# Shaping a minibinder against a TcmI family cyclase

An arginine on a target helix meets both an aspartate and a tryptophan of the starting minibinder, which is 82 residues long. The target is a TcmI family type II polyketide cyclase from an unclassified Nocardia. All structures and binding outcomes here come from computation, and none has been measured.

Target: MDTDRSQLVGSLYPGKTDIGFHVPHQSSSRRRPMVFQPHRSLIVAHVRPDAISNVGEIFAESDSLTDLPAIAGVARRELWALDDLYVHLVETEEPGGAAIGRAARHPEFARVSARLREFVSPYLPNWQSPEDARARMFYSWTPESGPRLEIPNRSASGFTTRGKEEK

Starting binder: NEKEEKEIVLENAKTMLESLEKSKDLLQARWDAGFGDEGAEYLFADDPKVKELKERLRKAKTVEEMRRIAREMVEFYERLAQ

Modelled complex:
């Protein structure tokens, strides 16, 4: 969903697979914002604190031995824990929903999910789908982009101000 | 190609059902259904029967109800893959 970043001219190297030549091309006046940069998702859950290495092994095996990350366009995966709080940062070439859709078409996705259920559980008590685990980014800032509010103008000021005047 | 995509969707639905057969409570069943449901949605998102089955699955209030719906989903995808 970050195609609105196209206001800045994106790189012509969409896959970053041609890194061997473009690395030395670092002109400051031609430095593009990371408009084509990976889309970042934070997935929040509970984890058994004594099972962090089990979870790490599951992802290490899947990421190393299958092509699921390539199919899903995963550029980076990080798993973080604070006690039983589990945060999974994933950066993908496409917006998170589209990346999940591509991943979900691969049988390995369901296999990983089934293996994880022993150690990872929903953060919200009324969790009904993977979307309920995805944190909402509502603000970002970089020197190049400036502040970005991801909430529509009415939604950013509070939900009650919208509910009366318009839909 | 289309044939391979249909087989993948069917396989994912079967995996979801296998997990649901082992689920011990509703929260675990929602976990098992939520990840399986994600994949199937993308391939047949516009099919009215798929939409109906997914909505029933999300609204189910018991594990056994979810299992029945998942079996219906597998049967439906089997027909689509044929």
């Amino acid at each position: 969903m970050d195609t609105d970043r196209s206001q800045l001219v994106g790189s012509l190297y969409p896959g970053k697979t041609d890194i061997g030549f473009h690395v030395p091309h670092q002109s400051s006046s031609r430095r593009r914002p990371m408009v084509f940069q990976p889309h970042r998702s934070l997935i929040v859950a509970h984890v058994r604190p004594d099972a962090i290495s089990n979870v790490g092994e599951i992802f290490a095996e899947s990421d190393s031995l299958t092509d699921l990350p390539a199919i899903a366009g995963v550029a980076r995966r990080e798993l973080w824990a604070l006690d039983d709080l589990y945060v999974h940062l994933v950066e993908t070439e496409e917006p998170g929903g589209a990346a999940i859709g591509r991943a979900a078409r691969h049988p390995e996705f369901a296999r990983v999910s089934a293996r994880l259920r022993e150690f990872v559980s929903p953060y919200l008590p009324n969790w009904q789908s993977p979307e309920d685990a995805r944190a909402r980014m509502f603000y970002s800032w970089t020197p190049e982009s400036g502040p970005r509010l991801e909430i529509p103008n009415r939604s950013a000021s509070g939900f009650t101000t919208r509910g009366k005047e318009e839909k | 190609n289309e044939k391979e995509e249909k087989e993948i969707v069917l396989e994912n639905a079967k995996t979801m059902l296998e997990s649901l057969e082992k689920s011990k409570d509703l929260l675990q069943a929602r976990w098992d259904a939520g990840f399986g449901d994600e994949g199937a949605e993308y391939l047949f998102a516009d099919d009215p029967k798929v939409k109906e089955l997914k909505e029933r699955l999300r609204k189910a209030k018991t594990v056994e109800e979810m299992r029945r719906i998942a079996r219906e989903m597998v049967e439906f995808y089997e027909r689509l893959a044929q």

Each trial makes replacements in the binder and is compared with the parent sequence, the best design up to that point.

## Trial 1

Q: Binder S19, in helix 1, hydrogen-bonds through its backbone to target R117. What does S19→E do?

A: Computed binding goes down, and no reliable pose emerges. Glutamate could pair with arginine, but may be too large here.

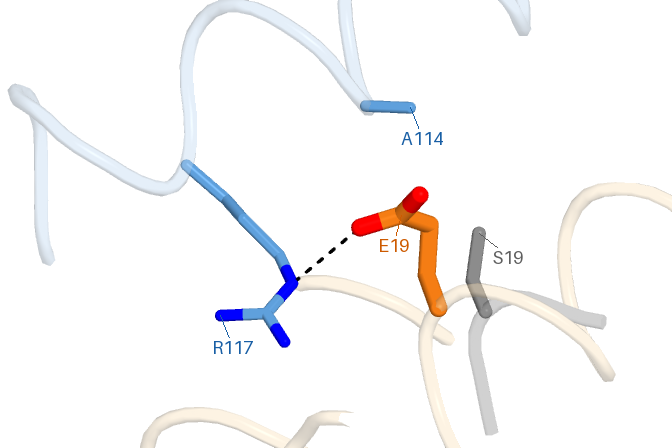
S19→E near target A114 and R117, with the old side chain gray, the new one orange and target residues blue. In every panel, a dashed line is a polar contact in that particular model; a bond that most other predictions lack is treated as absent in the text.

## Trial 2

Q: Binder G36, in helix 2, has no lasting target contact, while loop residue Y42 touches target G101 and hydrogen-bonds to the G97 backbone. How do G36→M and Y42→F fare together?

A: The pair ranks far higher and is carried forward. The binder shifts, F42 lies against target R105, and M36 still lacks a steady partner. Losing the hydroxyl may free the ring to move, though neither replacement can be credited alone.

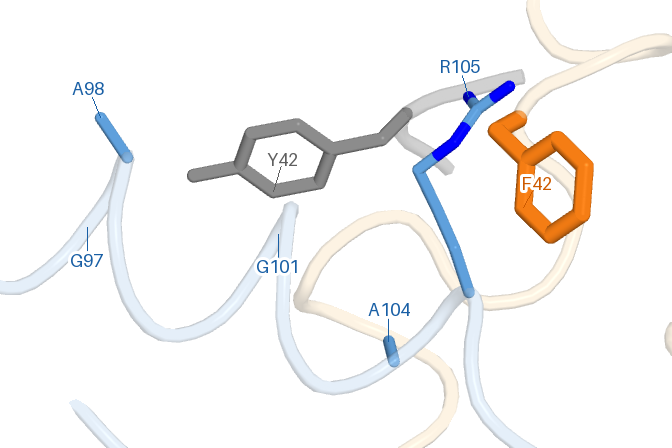
Y42→F near target G97, G101 and R105.

## Trial 3

Q: Binder T15, in helix 1, touches target A110, and E38, in helix 2, touches target I100 and P130. What follows from T15→E with E38→L?

A: Computed binding goes down. L38 meets target I100, A104 and F109, but E15 only grazes A110. A charge may suit that small nonpolar partner poorly, although either replacement could be responsible.

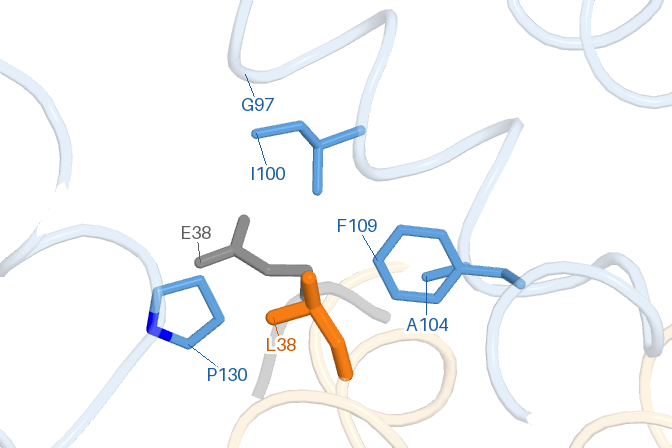
E38→L near target I100, A104, F109 and P130.

## Trial 4

Q: With binder E38 still against target I100 and P130, what does E38→P do?

A: The variant ranks about level, and the parent sequence stays. In a shifted pose, P38 touches target I100, A104 and F109. Helix 1 gains contacts while helix 2 loses some, perhaps cancelling out.

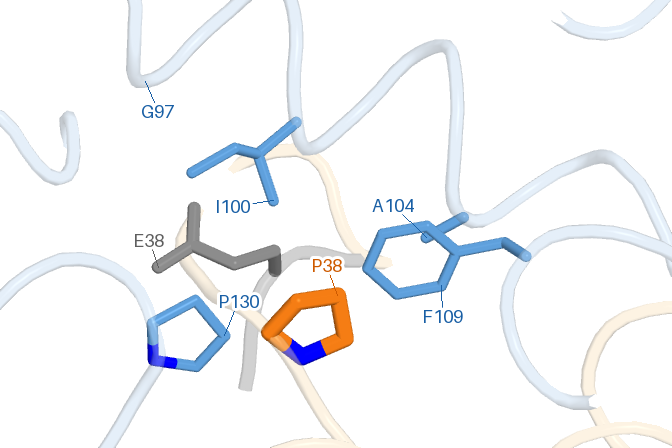
E38→P near target I100, A104, F109 and P130.

## Trial 5

Q: Binder N12, in helix 1, hydrogen-bonds to the backbone of target A104. How does N12→F rank?

A: Far lower. F12 rests on target F109 and A110, but the hydrogen bond is gone, as is binder I8's contact with target P107. The ring may fit poorly among its present neighbours.

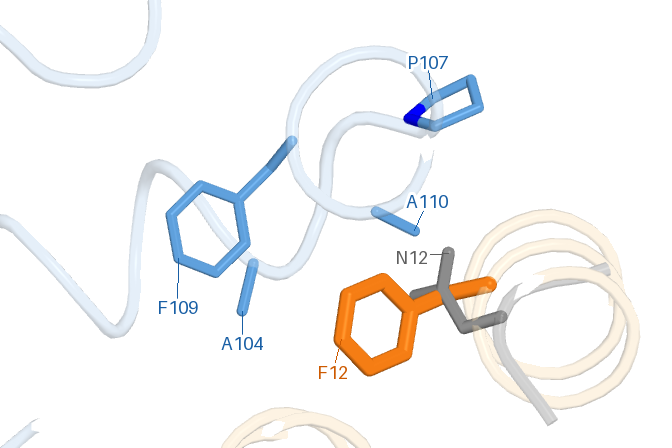
N12→F near target A104, F109 and A110.

## Trial 6

Q: Binder D32, in helix 2, lies against target R117 and forms a salt bridge with it. What happens with D32→E?

A: Computed binding goes down sharply, leaving no dependable pose. The charge is unchanged, so the pairing probably needs aspartate's shorter reach.

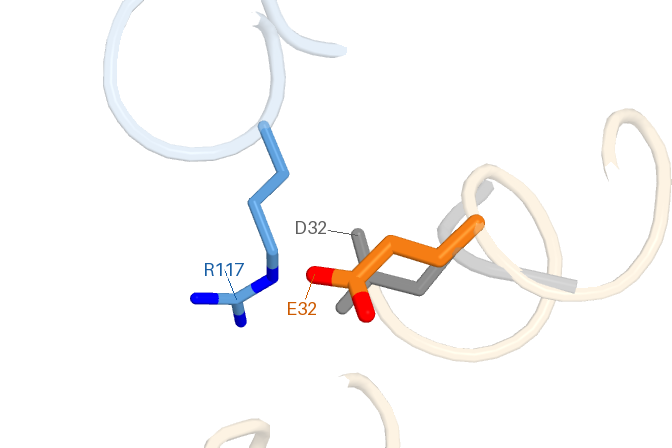
D32→E near target R117, with the variant laid onto the parent sequence's pose.

## Trial 7

Q: Binder E5, in helix 1, forms a salt bridge with target R105. What is the effect of E5→D?

A: The variant ranks lower. The bridge survives, while contacts are traded elsewhere. The shorter acid may tug the binder out of place, but the contacts give no clear explanation.

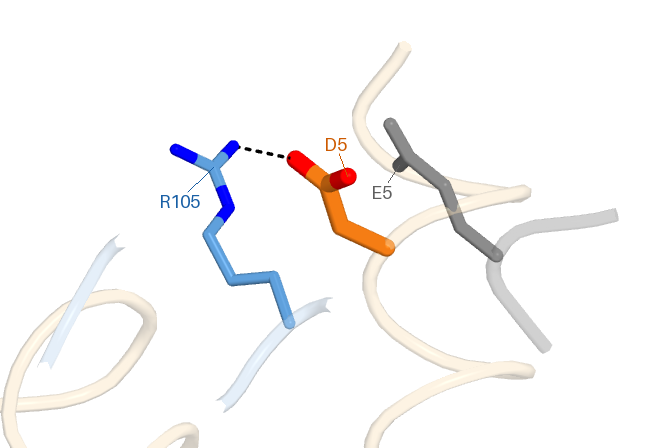
E5→D near target R105.

## Trial 8

Q: Binder T15 rests on target A110. What comes of T15→I?

A: Computed binding goes up, and this becomes the parent sequence. I15 touches target A110 and R111, and the pose shifts, bringing binder E11 onto target P107 and binder M16 onto A110. Isoleucine keeps threonine's branching but replaces its hydroxyl with hydrocarbon, which likely suits alanine and the stem of arginine.

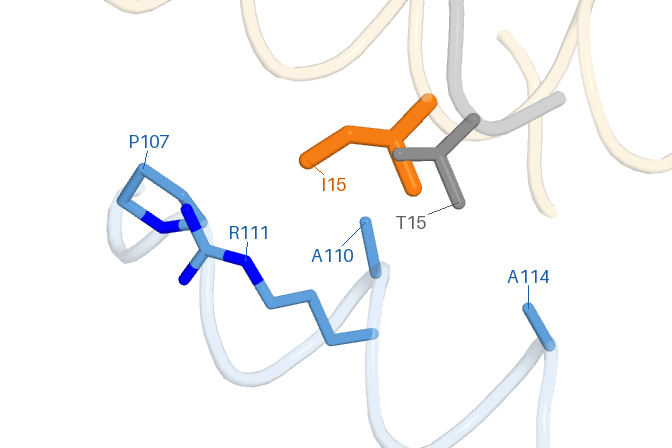
T15→I near target P107, A110 and R111.

## Trial 9

Q: Binder E38 again touches target I100 and P130. How does E38→P fare with I15 present?

A: It ranks lower. P38 meets target A104 and F109 instead, and binder F42 leaves target R105. Proline can strain a helix, a cost this parent sequence may absorb less easily than the previous one.

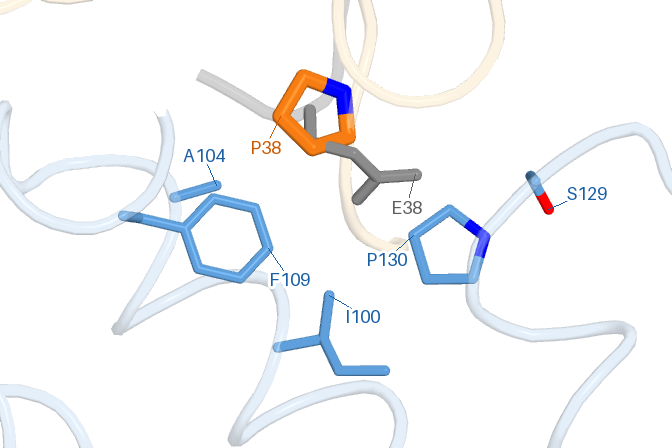
E38→P near target I100, A104, F109 and P130.

## Trial 10

Q: Binder S19 now hydrogen-bonds to target R117 through both backbone and side chain, and L27, in helix 2, touches target S121 and P122. What do S19→T and L27→R do?

A: Together they rank far lower. T19 presses on target A114 and R117 but keeps only the backbone bond, and R27 merely brushes S121. Crowding at 19, lost nonpolar packing at 27, or both may be responsible.

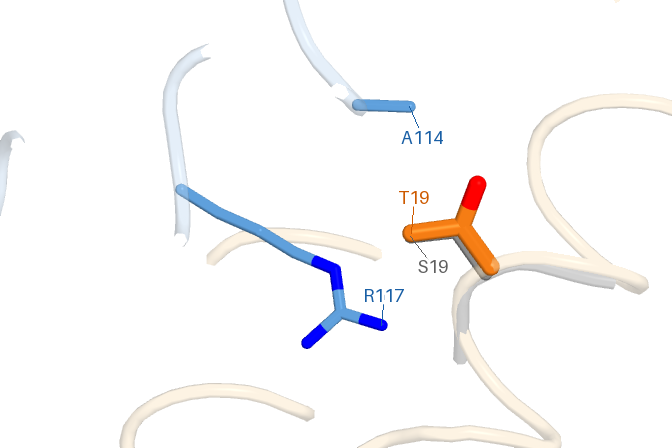
S19→T near target A114 and R117.

## Trial 11

Q: Binder N12 still hydrogen-bonds to the target's A104 backbone. What does N12→F do in the current parent sequence?

A: Computed binding goes up, and F12 is kept. The ring contacts target A104, F109 and A110, while binder I15 gains target P107. Only T15→I separates this variant from that of trial 5, so isoleucine, one turn away, probably helps the ring settle into this nonpolar patch.

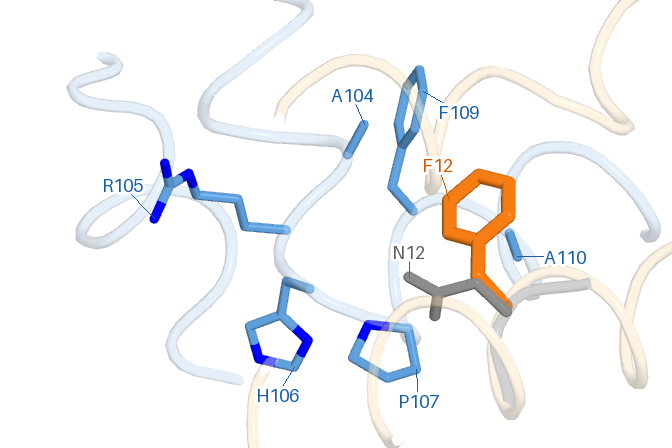
N12→F near target A104, P107, F109 and A110.

## Trial 12

Q: Binder I8, in helix 1, lies against target R105. How does I8→E compare?

A: It ranks lower. E8 touches target P107 and forms no salt bridge with R105. Nonpolar contact with the arginine seems more useful here than an opposite charge.

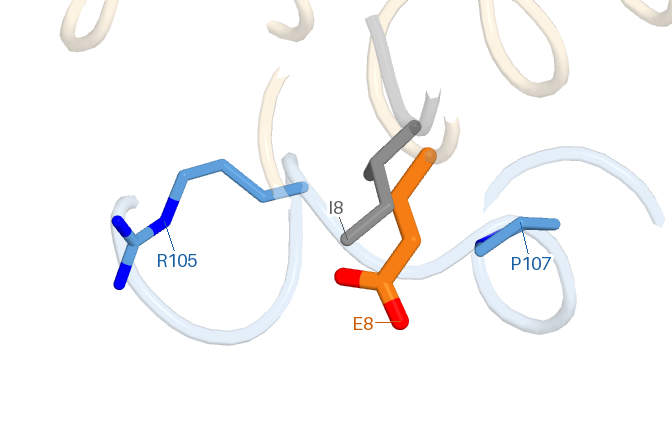
I8→E near target R105 and P107.

## Trial 13

Q: Binder R30, in helix 2, skims target W127, and binder F42 rests on target R105. What follows from R30→S with F42→Y?

A: Computed binding goes down. S30 also skims W127, while Y42 leaves R105 for target G101. This fits a preference for phenylalanine at 42, but the serine may contribute.

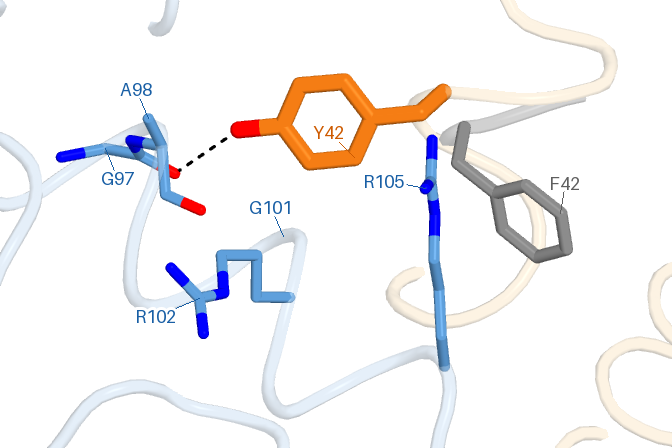
F42→Y near target G101 and R105.

## Trial 14

Q: Binder E11, in helix 1, touches target P107 and forms a salt bridge with target R111, while loop residue K24 grazes target E118. How do E11→D and K24→R fare?

A: The pair ranks far lower, and its pose is uncertain. Both charges are preserved, which points to length or shape. Aspartate may fall short of R111, though R24 cannot be ruled out.

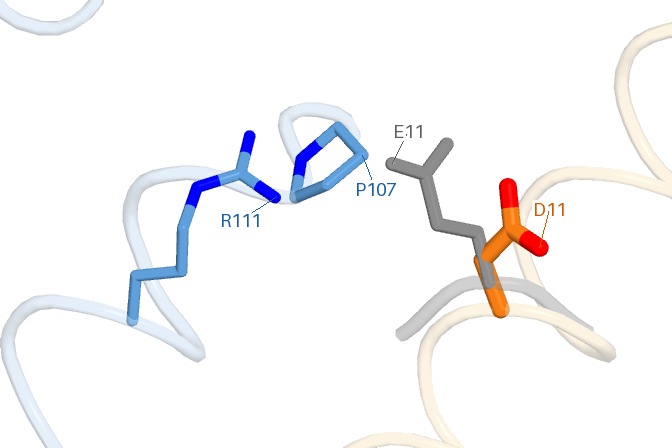
E11→D near target P107 and R111, with the variant laid onto the parent sequence's pose.

## Trial 15

Q: Binder F35, in helix 2, sits among target F109, S113, W127 and P130. What does F35→L do?

A: Computed binding goes down. Leucine keeps the same partners, but probably fills this aromatic-lined space less well than a flat ring.

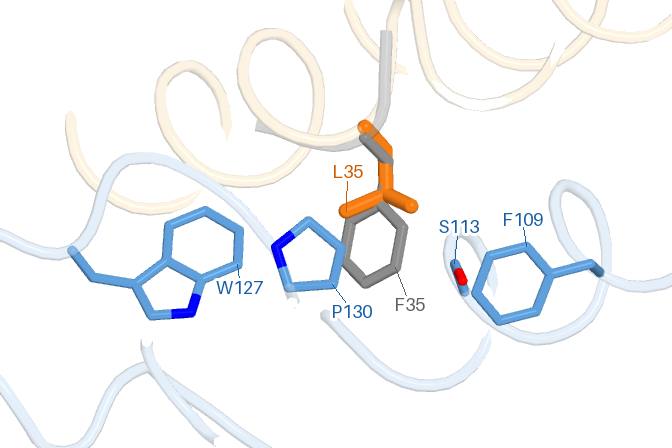
F35→L near target F109, S113, W127 and P130.

## Trial 16

Q: Binder S19 hydrogen-bonds to target R117, and binder R30 only brushes target W127. What comes of S19→M with R30→N?

A: The variant ranks far lower. M19 touches target A114 and R117 without a side-chain hydrogen bond, and N30 rests on W127. The pose shifts, and binder E11 and I15 leave target P107. Bulk at 19 may displace helix 1, but the two replacements are not separated.

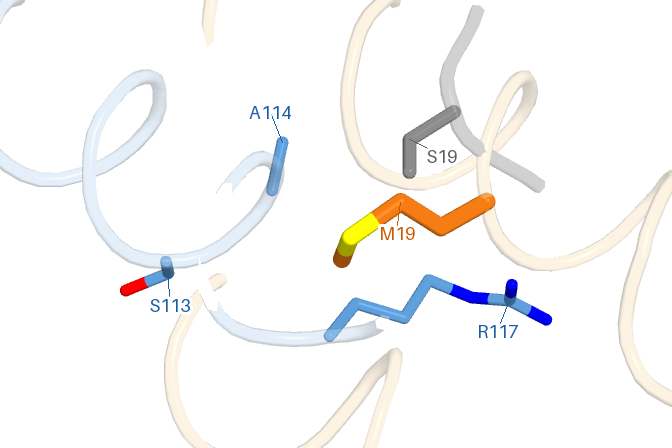
S19→M near target S113, A114 and R117.

## What this target wants from a binder

The best design comes from trial 11 and carries N12→F, T15→I, G36→M and Y42→F. It ranks far higher than the start, with a confidently predicted interface.

Final binder: NEKEEKEIVLEFAKIMLESLEKSKDLLQARWDAGFMDEGAEFLFADDPKVKELKERLRKAKTVEEMRRIAREMVEFYERLAQ

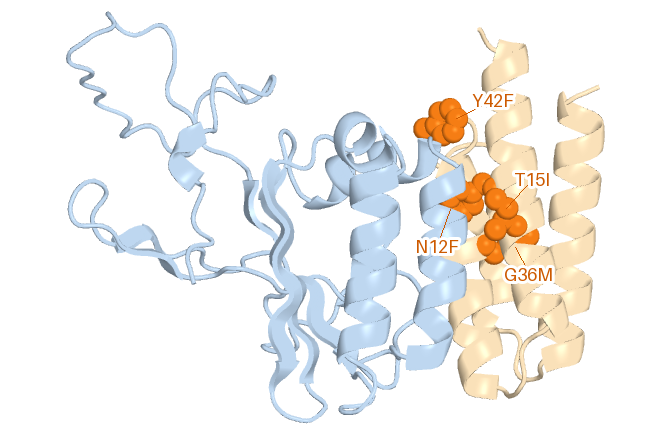
The final complex, with the target pale blue, the binder pale orange and side chains that differ from the start as orange spheres.

On binder helix 1, the predictions favor nonpolar side chains: I8 against target R105, and F12 with I15 over the patch around target A110. F12 helps only with I15 present. Binder E11 pairs with target R111, and F42, adopted together with M36, also covers R105.

Around target R117, they favor small S19 and the short acid D32. Binder W31, never varied, lies along target L116, R117 and V120 to P122, and hydrogen-bonds to the S113 backbone. Position 35 appears to need an aromatic ring between target F109 and W127.

The predictions discourage residues larger than serine at 19, a charge at 8 and proline at 38. They also caution against treating aspartate and glutamate as interchangeable, since every variant with such a swap ranks lower.